Interviewer: The target is a bacterial rhodanese-related sulfurtransferase.

Its sequence is: MSNLLTSLQNWYKSKCDGVWEHSYGIEIDTLDNPGWRVSLSGENNKKNINIFLERSDKNWVSIKADSNEFVAYGGIDNLDEMLHHALIWIKNEKIVLDD

The starting minibinder is: QRDSRDTARALFELTDERGNTAPFLAELTADELARLRAPAERRGEGWLTKIFPVQVAGKTERVRVEYSRRRGEFPEIEPLPGNDRVRLLPV

This is the structural model for those sequences.
Amino acid sequence: MSNLLTSLQNWYKSKCDGVWEHSYGIEIDTLDNPGWRVSLSGENNKKNINIFLERSDKNWVSIKADSNEFVAYGGIDNLDEMLHHALIWIKNEKIVLDD
Amino acid sequence: QRDSRDTARALFELTDERGNTAPFLAELTADELARLRAPAERRGEGWLTKIFPVQVAGKTERVRVEYSRRRGEFPEIEPLPGNDRVRLLPV
């Protein structure tokens, strides 16, 4: 049974070393709208993400990630989508783009 | 002696797909400020977003902005992460 929560748990477990977890981690919070906020911190050398999609009042995501942290906001229906993008960010390192 | 603790407001600029710009004032009502305070006190931090109608080039755009508050601090107002069309203007 593979799912997003197990993957996030494995990521967190892989980062913990007695020091890292005092400063970094994962947060999943609710917005008073309602909606969701997801943040992951404490990485390096990850690809940038910049996503903004307003589909409806309950179905929207606004996501920014850089090399070190991922922050997402979304509507009440969007938690799974937000976590999916977080897992993509966790797995992807920067790539060189030929022009 | 500036007292901004009861009002959270910021001036933003929206840029549409054609490059037209329009400013808008993002301001929370007293009720919305109260809705941020309760989670800030319970969990240390709270979040809210709000949609503003903005007139740009004869059209009404809907723009979402995020507000946050930490326990014991003033609200902060920022463009949503990932929304490149909105920027904070200096006051």

Designer: All structures and outcomes here are computed, so each verdict reflects a predicted interface score, not a measured affinity.

Interviewer: What does R35A do in the binder's first helix?

Designer: It is predicted to be harmful. Arg35 hydrogen-bonds to the backbone of the target's Asp32, which alanine's methyl group cannot do. The mutant has no reliable docked structure, so blaming that lost bond is an inference. Arg35 stays.

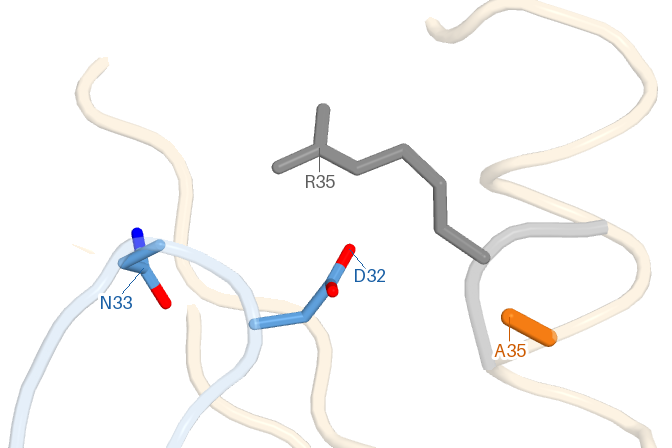
R35A overlaid on the baseline pose near target Asp32 and Asn33, with the old side chain gray, the new one orange and target residues blue. Each close-up shows one of several predicted models, with close polar atoms joined by dashes; the text goes by what most predictions agree on, which may be fewer bonds.

Interviewer: What about D84Y, in a binder loop?

Designer: That mutant is predicted to bind worse, so Asp84 remains. The aspartate hydrogen-bonds to the target's Asn50. Tyrosine may be too bulky to reproduce this short polar link, though the mutant's placement is too uncertain to confirm it.

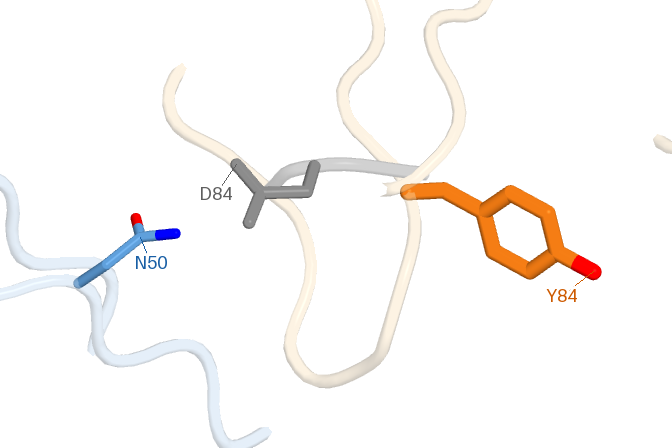
D84Y overlaid on the baseline pose beside target Asn50.

Interviewer: And R64Q, on the binder's fourth strand?

Designer: It is predicted to weaken binding and is dropped. Arg64 forms a salt bridge with the target's Glu54 and rests against its Trp60. Glutamine is shorter and neutral, so it presumably forfeits the charge pairing, but its own contacts cannot be assigned with confidence.

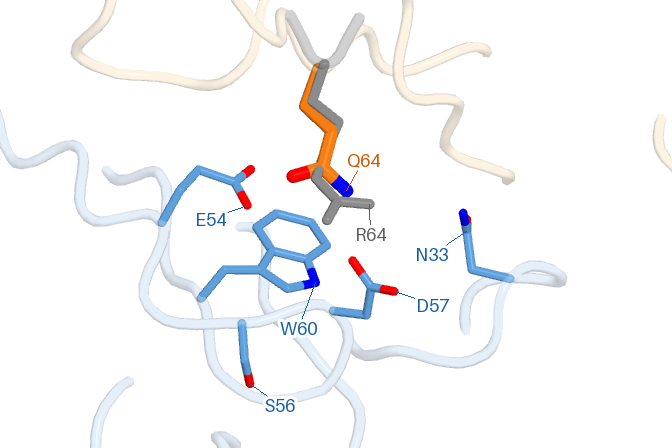
R64Q overlaid on the baseline pose near target Glu54, Asp57 and Trp60.

Interviewer: How does P39R fare in the first helix?

Designer: It is predicted to strengthen binding and becomes the baseline. Pro39 has no consistent contact with the target, whereas arginine forms a salt bridge with target Asp29 and hydrogen-bonds to both the backbone and side chain of target Thr30. These gains apparently outweigh losses nearby: the binder's Arg35 gives up its bond to the target's Asp32 backbone, and its Leu48 eases off target Asn33. Removing a proline may also suit the helix.

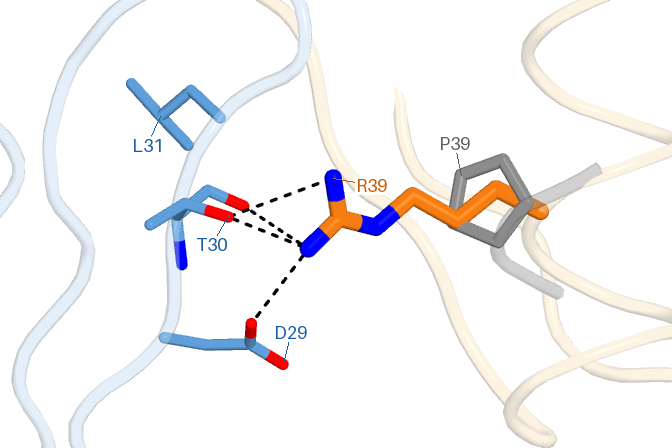
P39R beside target Asp29, Thr30 and Leu31.

Interviewer: What happens with Y67A, on the fourth strand?

Designer: It is superior by the score and is carried forward. Neither tyrosine nor alanine steadily touches the target here. Elsewhere, binder Arg64 gains a hydrogen bond to the backbone of target Asp57, binder Pro81 meets target Val71, and binder Glu66 loses its hydrogen bond to target Tyr73. The benefit seems indirect, and the contacts do not establish its cause.

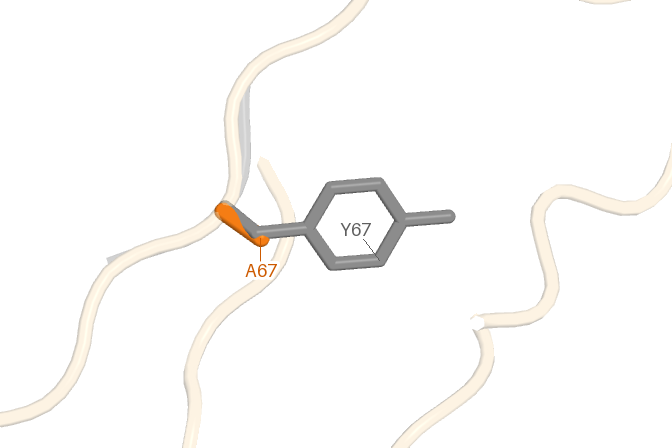
Y67A, with no target residue close enough to be drawn.

Interviewer: What is the effect of R43G, in the first helix?

Designer: It is predicted to be very harmful and is rejected. Arg43 makes a salt bridge with the target's Asp29 and a hydrogen bond with its Thr30. Glycine can supply neither and tends to destabilize helices. Either effect could explain why the mutant has no dependable placement.

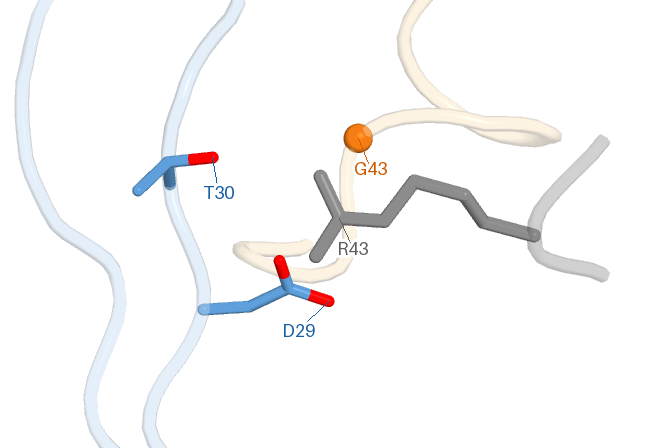
R43G overlaid on the baseline pose near target Asp29 and Thr30.

Interviewer: And the loop mutation L80A?

Designer: That mutant is predicted to bind far worse. Leu80 lies against the target's Trp60, Ser62 and Tyr73, covering a largely aromatic patch on its strands. Alanine is probably too small to fill that space, although no trustworthy complex emerges to show it. Leucine stays.

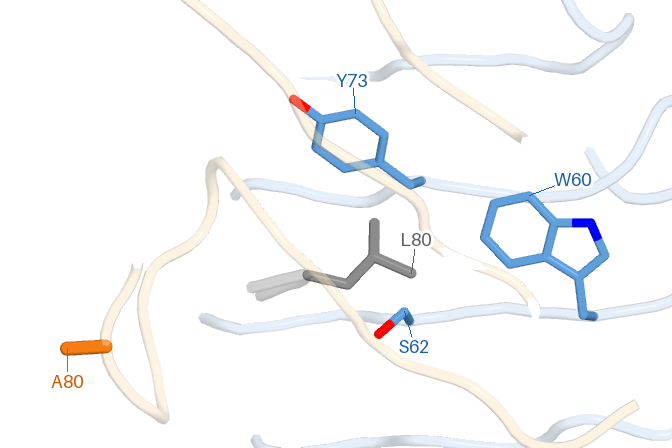
L80A overlaid on the baseline pose near target Trp60, Ser62 and Tyr73.

Interviewer: How about L48Y, on the third strand?

Designer: It is far inferior by the score and is set aside. Leu48 only grazes the target's loop residues Asp32 and Asn33, so lost contacts hardly explain the drop. A rigid aromatic ring might crowd that loop, but this is conjecture because the mutant cannot be placed reliably.

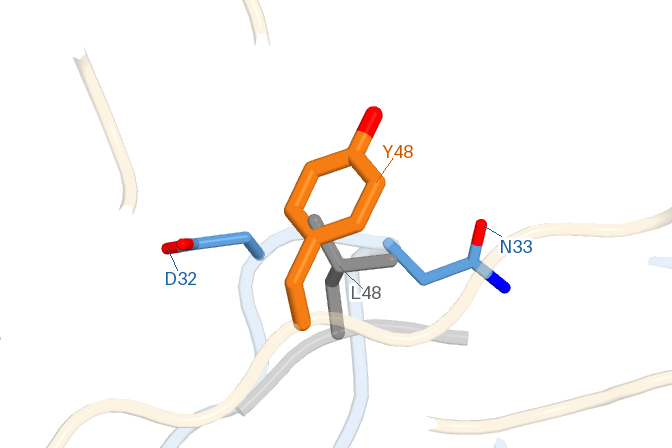
L48Y beside target Asp32 and Asn33.

Interviewer: What does E66S do on the fourth strand?

Designer: It is predicted to be harmless, with no gain, so the baseline stands. Serine sits against the target's Tyr73, as glutamate does. Binder Arg64 loses its bond to the target's Asp57 backbone and binder Pro81 leaves target Val71, which suggests that neither those contacts nor the negative charge is essential.

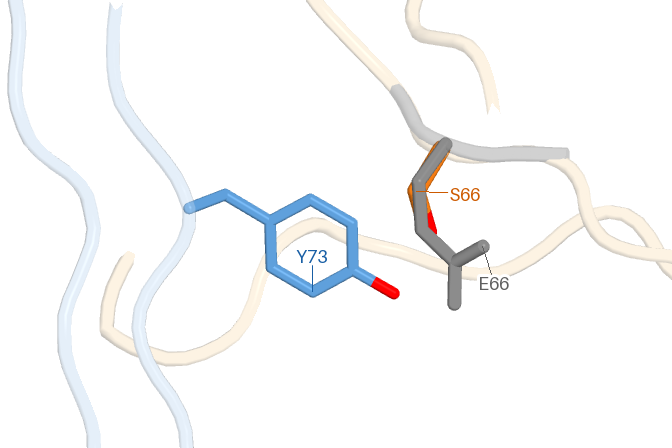
E66S beside target Tyr73.

Interviewer: And T49I, on the third strand?

Designer: It is predicted to weaken binding. Thr49 touches the target's Trp60 and hydrogen-bonds to its Asn33 through both backbone and side chain. Isoleucine keeps the backbone bond and the Trp60 contact, and also reaches target Leu31 and Tyr73, but it has no hydroxyl.

Elsewhere, binder Arg64 trades its backbone bond with target Asp57 for a salt bridge, binder Glu66 regains its bond to target Tyr73, and binder Pro81 leaves target Val71. The hydroxyl's bond seems to be worth more than the added packing, and Thr49 is retained.

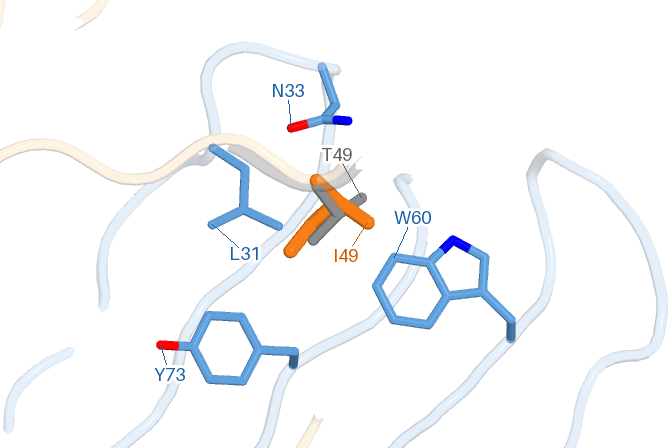
T49I among target Leu31, Asn33, Trp60 and Tyr73.

Interviewer: What comes of R62I, on the fourth strand?

Designer: It is predicted to bind much worse and is discarded. Arg62 forms a salt bridge with Asp57 in a target loop. Isoleucine instead lies against target Ser62 and Tyr73, with the binder docked differently. That shift suggests the charge pair helps set the binder's orientation.

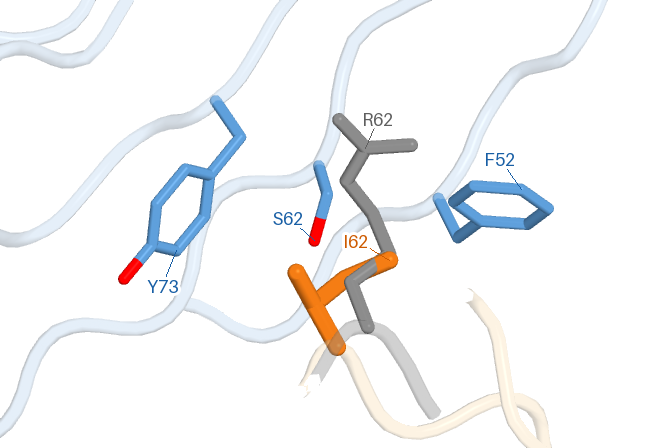
R62I near target Phe52, Ser62 and Tyr73, with the old binder overlaid on the new pose.

Interviewer: How does E66L compare, on the same strand?

Designer: It is predicted to be helpful and joins the baseline. Like glutamate and serine, leucine contacts the target's Tyr73, but its nonpolar surface is plausibly a better partner for the ring than either. Binder Leu80 also gains contact with target Phe52, while binder Pro81 loses its backbone bond to target Ile63 and its contact with target Val71.

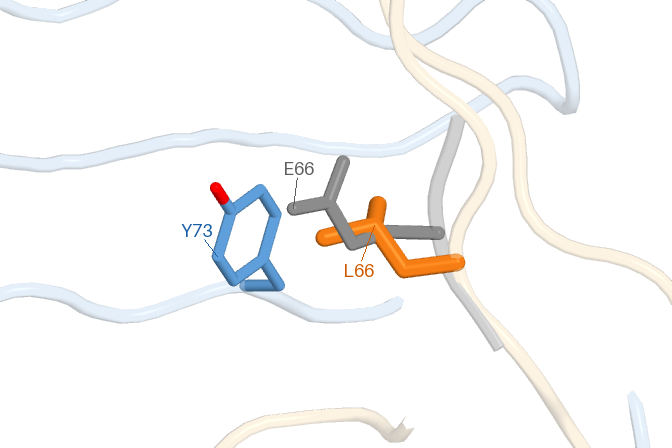
E66L beside target Tyr73.

Interviewer: What about L48P, on the third strand?

Designer: It is predicted to weaken binding sharply, so Leu48 stays. Proline presses against the target's Asp32, which leucine only brushes. However, Asp32 loses both its backbone hydrogen bond with binder Trp47 and the salt bridge it has with binder Arg35 in this baseline. Proline restricts the backbone and lacks an amide hydrogen, so it probably distorts the strand where it meets the target.

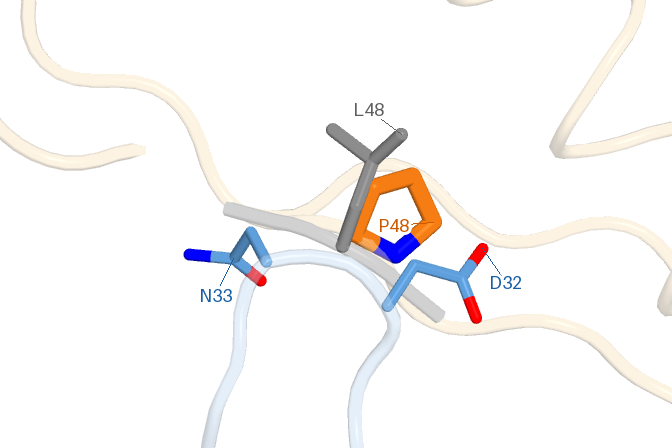
L48P beside target Asp32 and Asn33.

Interviewer: And G82Y, in a loop?

Designer: It is predicted to be strongly harmful and is not kept. Gly82 skims the target's Asn50, Ile51, Phe52, Ile63 and Lys64. Tyrosine settles against Asn50 and Ile51, but binder Asp84 loses its hydrogen bond to Asn50. Glycine's small size and flexibility probably let this loop fit closely.

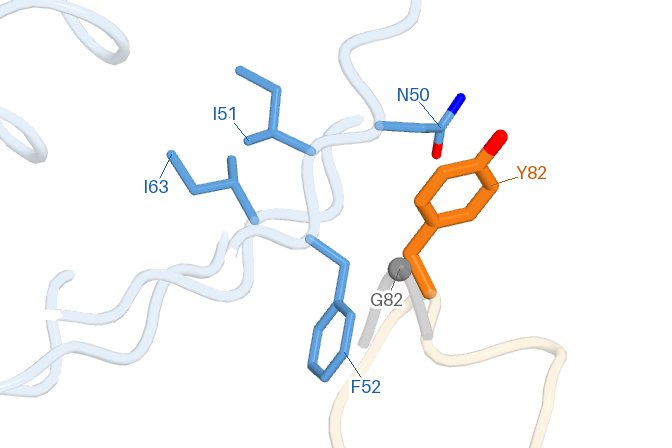
G82Y near target Asn50, Ile51, Phe52 and Ile63.

Interviewer: What does W47D do on the third strand?

Designer: It is inferior by the score, so Trp47 remains. Tryptophan spreads across the target's Asp29, Leu31, Arg37 and Tyr73. Aspartate still touches Leu31 and Tyr73, keeps the backbone bond to target Asp32, and adds a salt bridge with Arg37. That charge pair apparently cannot replace the broad coverage of the indole ring.

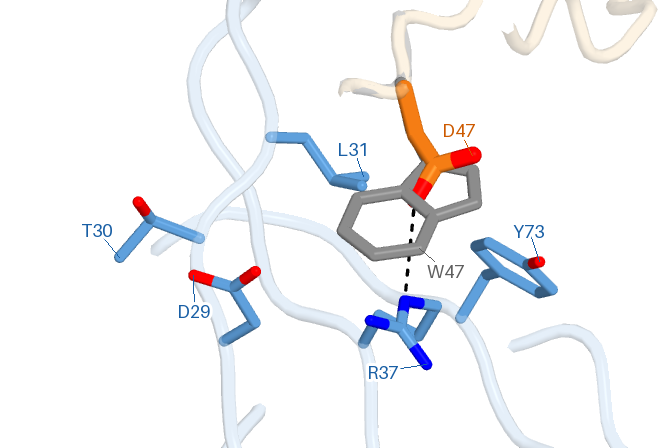
W47D among target Asp29, Leu31, Arg37 and Tyr73.

Interviewer: How does L48M fare next door?

Designer: It is predicted to bind about as well, leaving the baseline unchanged. Methionine, like leucine, makes only glancing contact with the target's Asp32 and Asn33. Taken with tyrosine and proline, this suggests the position needs a pliable side chain that leaves the strand undisturbed.

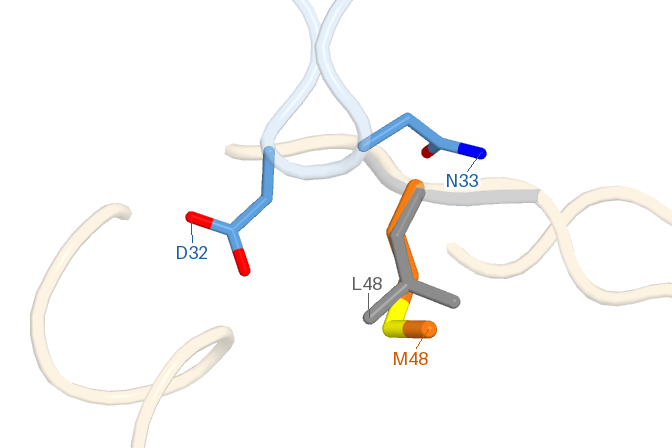
L48M beside target Asp32 and Asn33.

Interviewer: And R39K, in the first helix?

Designer: It is predicted to be harmless but offers no advantage, so Arg39 stays. Lysine gives up arginine's links to the target's Asp29 and Thr30 and forms a salt bridge with its Asp32 instead. This acidic stretch seems to accept either long, positive side chain.

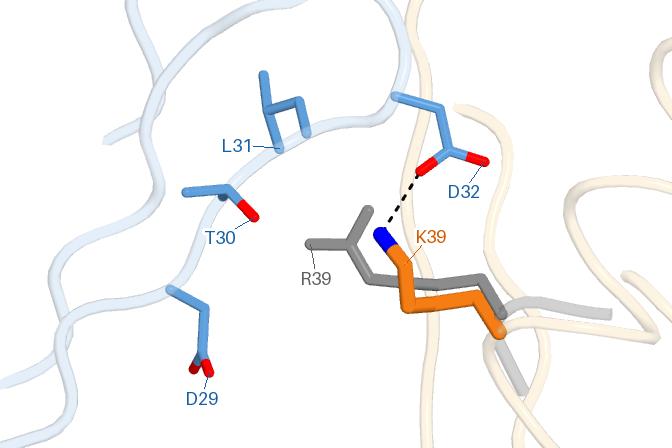
R39K near target Asp29, Thr30 and Asp32.

Interviewer: What about P90S, near the binder's C-terminus?

Designer: It is about level by the score and is not adopted. Neither proline nor serine has a lasting contact with the target from this loop, which fits the lack of change.

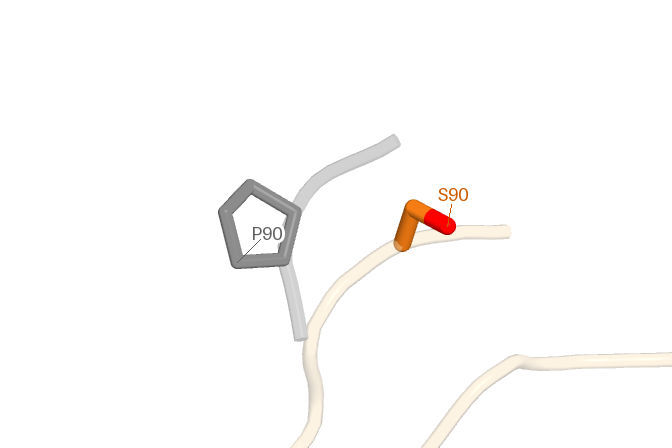
P90S, with no target residue close enough to be drawn.

Interviewer: What happens with R64L, on the fourth strand?

Designer: It is predicted to bind far worse, and Arg64 stays. Leucine preserves the contact with the target's Trp60 but loses the salt bridge to its Glu54 and the hydrogen bond to its Asp57 backbone. Since glutamine also falls short, neither packing nor polarity alone seems to substitute for arginine's charge and reach.

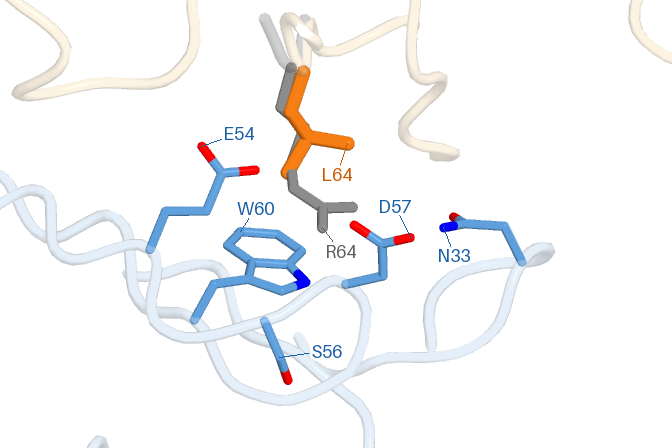
R64L near target Glu54, Asp57 and Trp60.

Interviewer: Which design is best overall?

Designer: The one carrying P39R, Y67A and E66L. It is predicted to bind far better than the start, and its interface is modelled with confidence.

Its sequence is: QRDSRDTARALFELTDERGNTAPFLAELTADELARLRARAERRGEGWLTKIFPVQVAGKTERVRVLASRRRGEFPEIEPLPGNDRVRLLPV

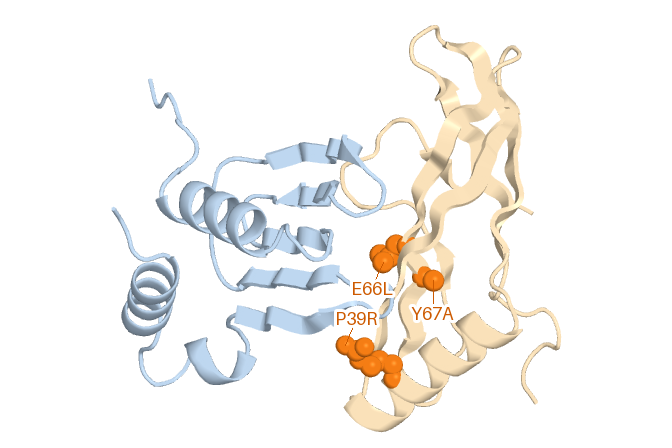
The whole final complex, with the target pale blue, the binder pale orange and the side chains changed by P39R, Y67A and E66L as orange spheres.

Interviewer: So what does this target want from a binder?

Designer: The predictions favor long, positive side chains facing its acidic patches. On the binder's helix, Arg35, Arg43 and either arginine or lysine at position 39 address the target's Asp29 and Asp32. On the fourth strand, Arg62 and Arg64 pair with the target's Asp57 and Glu54.

They also favor substantial nonpolar side chains over the target's strands: binder Trp47 against target Leu31 and Tyr73, binder Leu66 against that same tyrosine, and binder Leu80 across target Phe52, Trp60 and Tyr73. Short polar side chains complete the fit, with binder Thr49 bonding to target Asn33 and binder Asp84 to target Asn50. Among binder positions with little or no contact, the preferences are glycine at 82, leucine or methionine at 48, and alanine over tyrosine at 67.

The changes predicted to cost binding are replacing the interface arginines with neutral residues, shrinking Trp47 or Leu80, putting tyrosine at 48, 82 or 84, and putting proline at 48. Extra packing is best avoided where it costs the hydrogen bond made by binder Thr49 or Asp84.